Biochemist: The target is a dinitrogenase iron-molybdenum cofactor biosynthesis protein from Malaciobacter: MKIVFTAINKSEDSLIDSRFGRASVLVVYDEDTKTKEFISNDESEGMSQGAGLQTAQKVLKINPDMIIIANAIGYKTLDVIKQTDIKVYIGAIDMTIDEAYKAFKNNKLKLQN

The starting nanobody, numbered sequentially along its chain, is: QVQLVESVGGLVQPGDSLRLSCAASGPRVRLLVMAWFRQVPGKEREFVSHINDDGDAKYADSVEGRFTISRDSAKRTVYLQMNTLAPEDTAAYYCAAALTDDDDYSEPQAYNSWGQGTLVTVSS

The two are predicted to dock like this:
Amino acid sequence: MKIVFTAINKSEDSLIDSRFGRASVLVVYDEDTKTKEFISNDESEGMSQGAGLQTAQKVLKINPDMIIIANAIGYKTLDVIKQTDIKVYIGAIDMTIDEAYKAFKNNKLKLQN
Amino acid sequence: QVQLVESVGGLVQPGDSLRLSCAASGPRVRLLVMAWFRQVPGKEREFVSHINDDGDAKYADSVEGRFTISRDSAKRTVYLQMNTLAPEDTAAYYCAAALTDDDDYSEPQAYNSWGQGTLVTVSS
Repeated sequence: MKIVFTAINKSEDSLIDSRFGRASVLVVYDEDTKTKEFISNDESEGMSQGAGLQTAQKVLKINPDMIIIANAIGYKTLDVIKQTDIKVYIGAIDMTIDEAYKAFKNNKLKLQN
Repeated sequence: QVQLVESVGGLVQPGDSLRLSCAASGPRVRLLVMAWFRQVPGKEREFVSHINDDGDAKYADSVEGRFTISRDSAKRTVYLQMNTLAPEDTAAYYCAAALTDDDDYSEPQAYNSWGQGTLVTVSS
């Protein structure tokens, strides 16, 4: 299973970013290989508008099984994601990447879509 | 869920100033955008101003230069300083909060929580 997290930095102990569109880093976790790839999202982070759609396009290219975030994805961006099988889990507030993953496995996160 | 409570509005004269506040309570979730809208009976809610978590503010053209939005993240509170009030500013003012960063925050659909509204009347 391939999971995308939003993160505030490229550290293994990073907190999940509250933002989706302007999240600082996208973290791609491959559950089968147990490897993480940290992808800078600097260009979306600096955008005055359209950041959500641009970040969503990056996520669509990754084609994960799910996205795990703290807050929520905006309604226009969520409409694009709803046309795919990608699940959006929310509620990883004040969690590290590993804590958010464990929270997902323990059914503590809420499905947005 | 997050609950928003506006301060008491008021009855003022043209040219007067009034300051509104709106405090959030409930779940510990980061409020990425806070905003003010207003509504005259029989019309749609109208965007007034929004401010994001970094302090970047936007205003409707009709209020820019007269109104100032600010926020206090520690108190989870947003403020609207309304100067040079005119009869056209008479409306119910609504506080709103969003949990997203990627919507059009001039649109009511972008907001997850709303206050119950507070009346501001500017006499003619």

Structural biologist: Every structure and effect on binding here is a computer prediction, not a measurement.

Biochemist: What does the first candidate, D102P+D103E in CDR3, do?

Structural biologist: The binder's Asp102 touches the target's Gly52 and hydrogen-bonds to Thr77 and the Gly74 backbone. Asp103 rests against Gly74 and Tyr75, bonding to the latter's backbone. Predicted affinity is far lower, with no reliable binding mode. Proline's rigidity or glutamate's extra length could disrupt the loop.

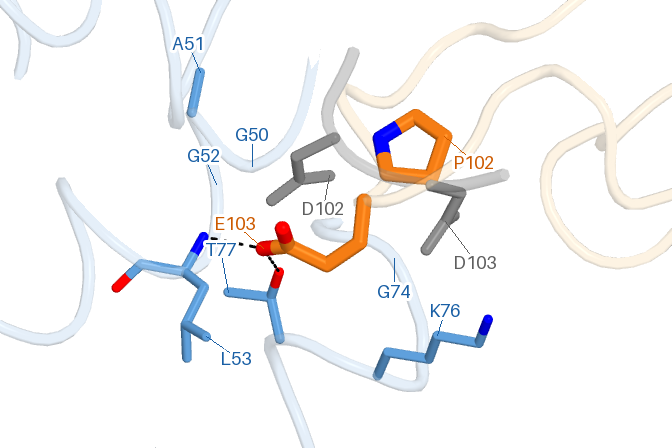
D102P+D103E near the target's Gly52, Gly74 and Thr77, with old side chains gray, new ones orange and target residues blue. Each close-up shows one of several predicted models, with close polar atoms joined by dashes; the description keeps to bonds found in a majority of the models.

Biochemist: What about D102F alone?

Structural biologist: This replaces the same aspartate beside Gly52, Gly74 and Thr77. It ranks far worse, and the model cannot place the binder confidently. Phenylalanine probably brings too much bulk, and it cannot replace the carboxylate's hydrogen bonds.

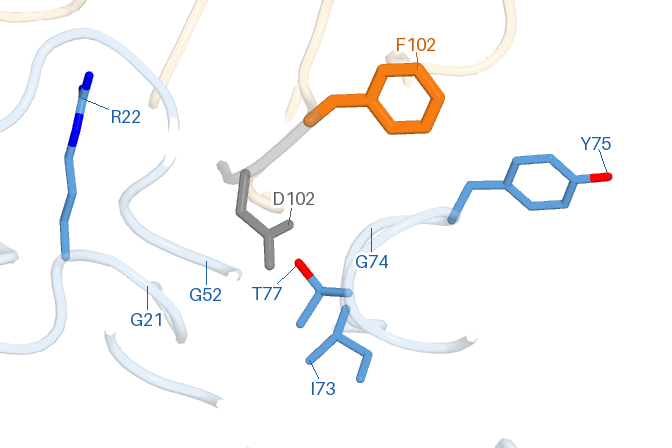
D102F with the target's Gly52, Gly74 and Thr77.

Biochemist: And V29T+L99E?

Structural biologist: Val29 in CDR1 sits against the target's Ile93, while Leu99 in CDR3 bonds through its backbone to Asn71. The pair is predicted to weaken binding. Glu99 keeps that bond, but Thr29 only grazes Ile93 and Asn71. Despite new salt bridges to the target's Arg22, losing hydrophobic character at either position may be costly.

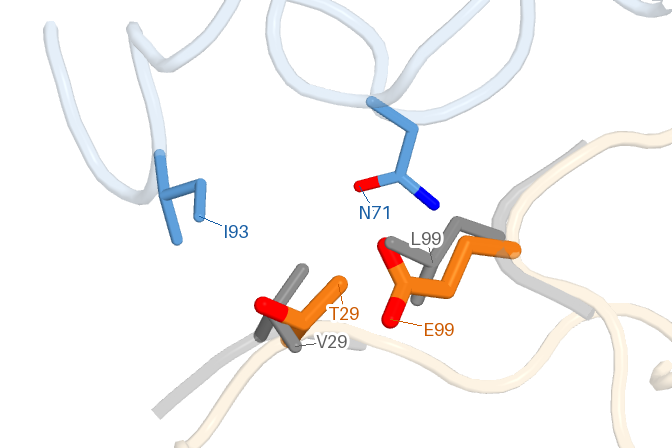
V29T+L99E with the target's Asn71 and Ile93.

Biochemist: How does D101Q fare?

Structural biologist: Asp101 in CDR3 touches the target's Arg19, hydrogen-bonds to the Gly21 and Arg22 backbone, and forms a salt bridge with Arg22. The mutation is predicted to be strongly deleterious, leaving no trustworthy complex. Glutamine is longer and neutral, whereas this arginine-flanked loop seems to need a compact negative group.

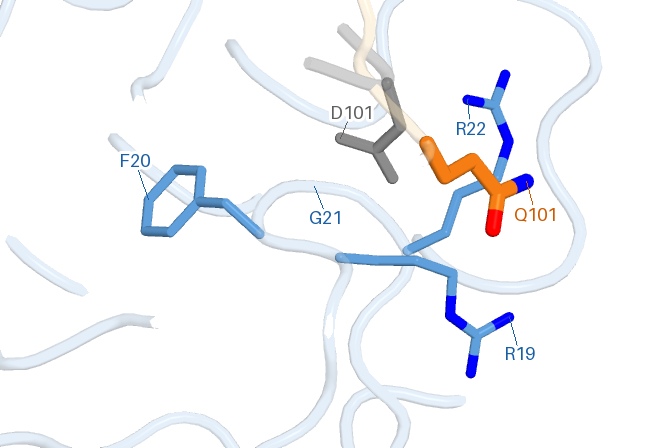
D101Q with the target's Arg19, Gly21 and Arg22.

Biochemist: What happens with L32F?

Structural biologist: Leu32 in CDR1 lies against the target's Ser18, Arg19 and Asn71. Predicted affinity is higher, making this the best design so far. Phe32 keeps those neighbors, and its broad ring probably fills the space better. The binder's Arg30 gains a hydrogen bond to Ser18, and Asp102 trades its bonds to Gly74 and Thr77 for one to the Ala51 backbone.

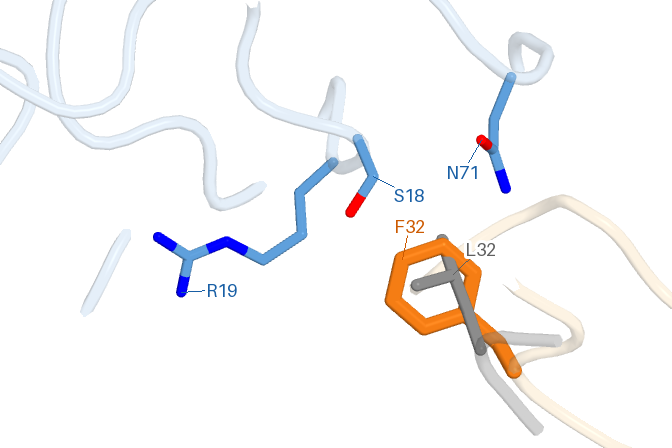
L32F with the target's Ser18, Arg19 and Asn71.

Biochemist: With Phe32 carried forward, what does Q109E do?

Structural biologist: Gln109 in CDR3 leans on the target's Tyr75. The mutation is predicted to be neutral, so it is not kept. Glu109 has a similar shape and still meets the ring, suggesting this contact tolerates a charge.

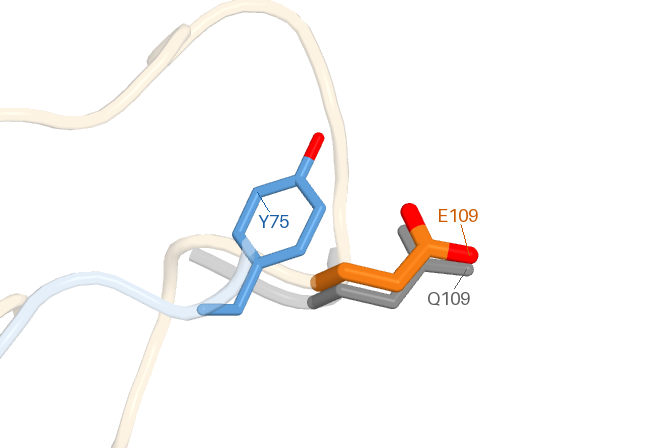
Q109E with the target's Tyr75.

Biochemist: And the opposite charge, Q109R?

Structural biologist: Again the glutamine against Tyr75 is replaced. This ranks about level with the best design so far and is left out. Arg109 keeps Tyr75 and adds a salt bridge to the target's Asp79, but Asp101 and Asp102 lose hydrogen bonds to the target's backbone, perhaps cancelling the gain.

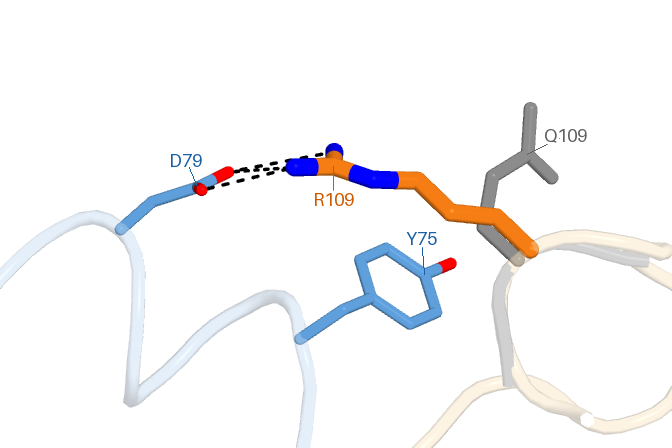
Q109R with the target's Tyr75 and Asp79.

Biochemist: What about R28G in CDR1?

Structural biologist: Arg28 forms a salt bridge with the target's Asp94 in the starting design, but now only brushes it and Ile93. Predicted affinity is essentially unchanged, and Arg28 stays. Gly28 retains a faint contact with Ile93, so the side chain apparently contributes little.

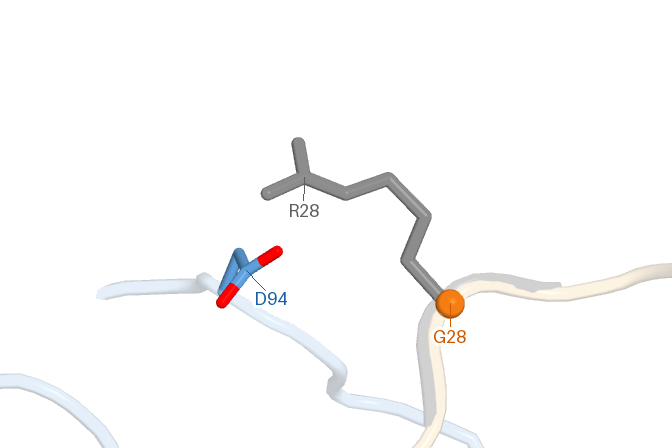
R28G with the target's Asp94.

Biochemist: How does V29Y+Q109R compare?

Structural biologist: Val29 now touches the target's Asn71 and Ile93, and Gln109 touches Tyr75. The pair is predicted to strengthen binding, and both mutations are carried forward. Tyr29 extends its reach to Ala70 and Gly91, while Arg109 again pairs with Asp79. Since Q109R alone is neutral, the gain likely comes from the ring covering more of this largely nonpolar patch.

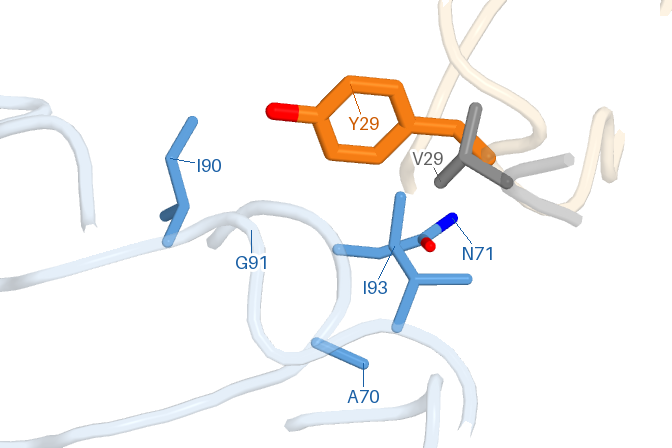
V29Y with the target's Ala70, Asn71, Gly91 and Ile93.

Biochemist: What does F32Y do?

Structural biologist: Phe32 is nestled against the target's Ser18, Arg19 and Asn71. Adding the hydroxyl ranks far worse. Tyr32 hydrogen-bonds to Ser18 but loses the close packing, and the binder's Arg30 no longer rests on Ser18. The site probably has no room for the hydroxyl unless the ring shifts.

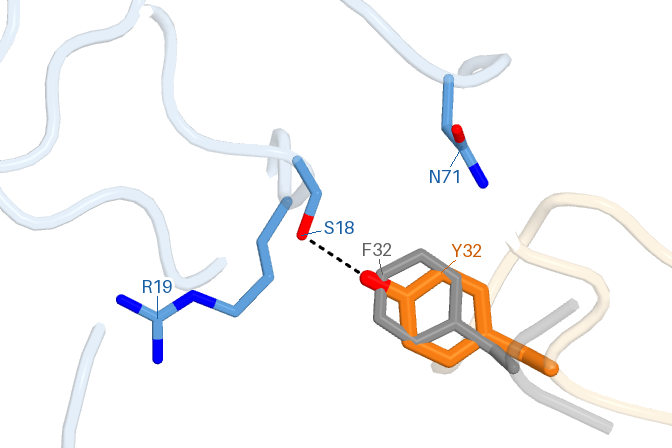
F32Y with the target's Ser18, Arg19 and Asn71.

Biochemist: And R28K?

Structural biologist: Arg28 has only a glancing contact with the target's Ile93. The swap is predicted to be neutral and is not adopted. Lys28 is just as peripheral, which fits the result with glycine.

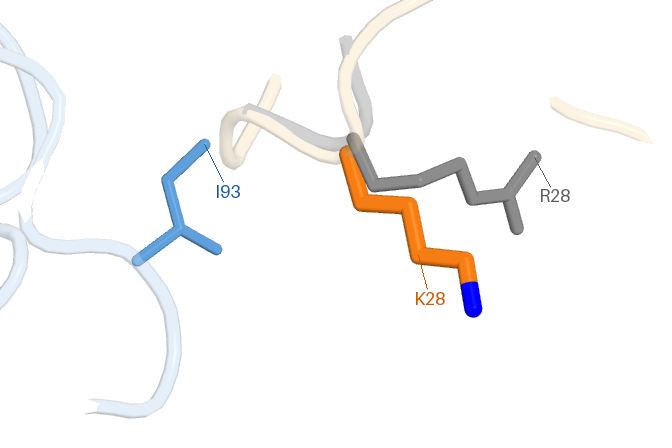
R28K with the target's Ile93.

Biochemist: What about R28Q+D102W?

Structural biologist: Arg28 skims the target's Ile93, and Asp102 sits against Gly52. Together the mutations are predicted to weaken binding greatly. Gln28 remains marginal, while Trp102 leaves Gly52 for Gly74 and Lys76. Given the tolerance at position 28, the bulky tryptophan is the likelier cause, though it is not tried alone.

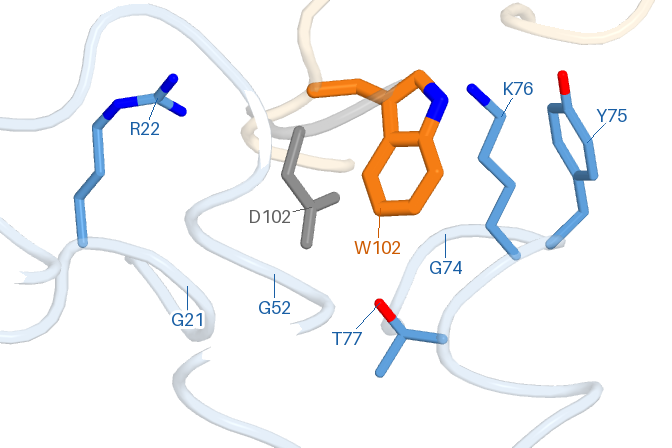
D102W with the target's Gly52, Gly74 and Lys76.

Biochemist: How does N112Y in CDR3 turn out?

Structural biologist: Asn112 hardly reaches the target's Ala72. The candidate ranks about the same, so asparagine stays. Tyr112 hydrogen-bonds to the target's Lys110, and the binder's Leu99 settles against Ala72. A bond at the rim may add little because water competes for it.

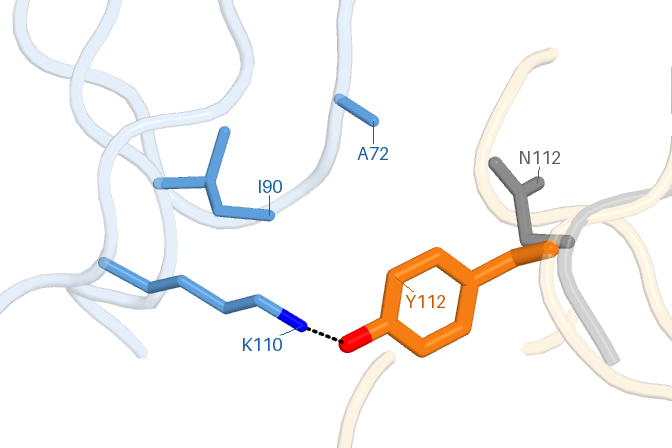
N112Y with the target's Ala72 and Lys110.

Biochemist: And T100S?

Structural biologist: Thr100 in CDR3 presses against the target's Ala72, Ile73 and Gly74. The mutation is predicted to be beneficial, giving a new best design so far. Ser100 makes only light contact there, but Leu99 gains a backbone-to-backbone hydrogen bond with Ala72, and Asp101 gains bonds to the Phe20 and Gly21 backbone. Removing the methyl group may let the loop seat better.

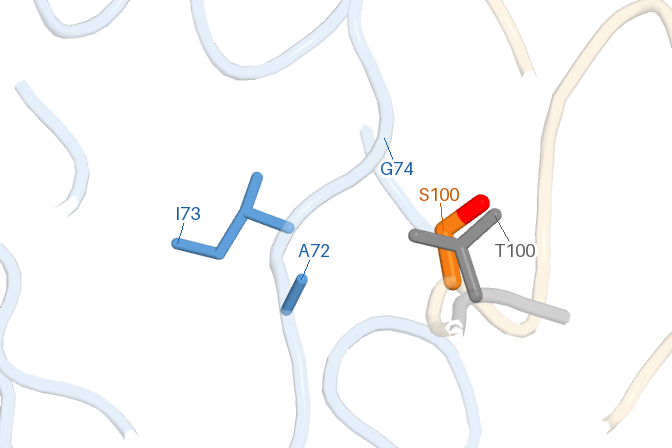
T100S with the target's Ala72, Ile73 and Gly74.

Biochemist: With Ser100 in place, what does D102T+R109V do?

Structural biologist: Asp102 now forms a salt bridge with the target's Arg22 and hydrogen-bonds to the backbone of Gly50, Ala51 and Gly52. Arg109 contacts Tyr75 and Asp79. Predicted affinity is much lower, and no dependable pose emerges. Both salt-bridging groups are removed, so their effects cannot be separated, but even a small polar residue may be a poor substitute for Asp102.

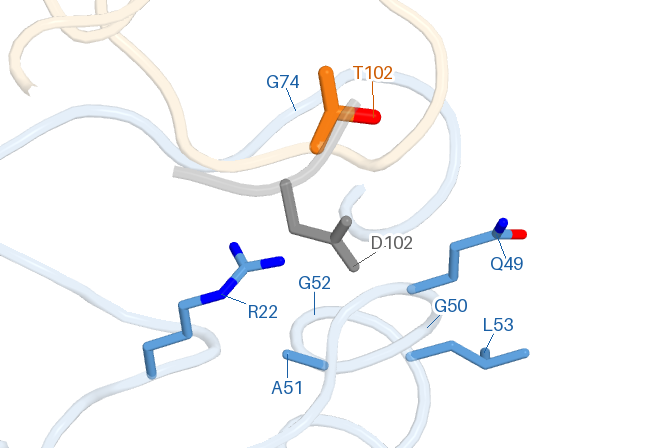
D102T with the target's Arg22, Gly50, Ala51 and Gly52.

Biochemist: And R30S+D102Y?

Structural biologist: Arg30 in CDR1 hydrogen-bonds to the target's Ser18 and, through its backbone, to Asn71, despite lying near the positive Arg19. Asp102 links Arg22 with the backbone from Gly50 to Gly52. This ranks far worse, with the binder's placement uncertain. Tyrosine plausibly clashes as phenylalanine would, though losing Arg30 may also contribute.

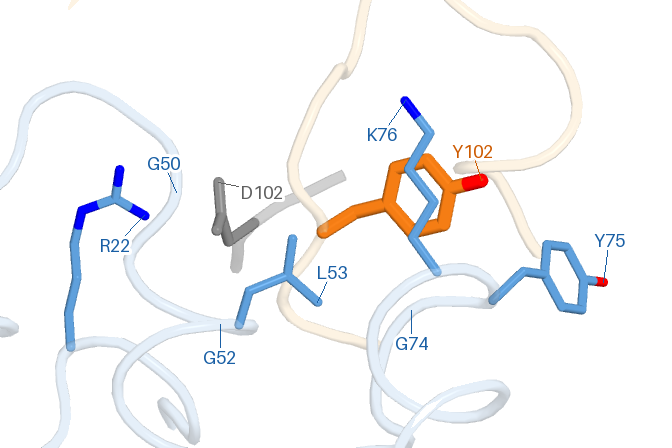
D102Y with the target's Arg22, Gly50 and Gly52.

Biochemist: Which design is best overall?

Structural biologist: The one carrying V29Y+L32F+T100S+Q109R, which ranks far better than the start and has a confidently predicted interface: QVQLVESVGGLVQPGDSLRLSCAASGPRYRLFVMAWFRQVPGKEREFVSHINDDGDAKYADSVEGRFTISRDSAKRTVYLQMNTLAPEDTAAYYCAAALSDDDDYSEPRAYNSWGQGTLVTVSS

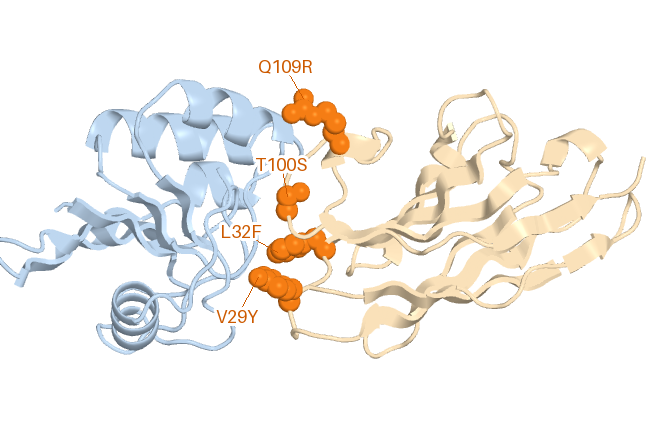
The whole final complex, with the target pale blue, the binder pale orange and side chains that differ from the start as orange spheres.

Biochemist: So what does this target want from a binder?

Structural biologist: The predictions favor short, negative side chains at CDR3 positions 101 and 102. Asp101 engages the target's backbone from Phe20 to Arg22, Asp102 engages it from Gly50 to Gly52, and both pair with Arg22. Every candidate replacing either ranks far worse. Beside them, a small serine at 100 is preferred to threonine, with Leu99 bonding through its backbone to Asn71 and Ala72. The binder's Asp103, Glu107, Arg109 and Ala110 surround the target's Tyr75.

In CDR1, the predictions favor aromatic rings on either side of Arg30: tyrosine at 29 over Gly91 and Ile93, and phenylalanine at 32 against Ser18, Arg19 and Asn71. They argue against a hydroxyl on the ring at 32, loss of charge at 101, bulk at 102, and making 29 and 99 polar together. Positions 28, 109 and 112 tolerate the single mutations tried, and an extra salt bridge or hydrogen bond there brings no clear predicted gain by itself.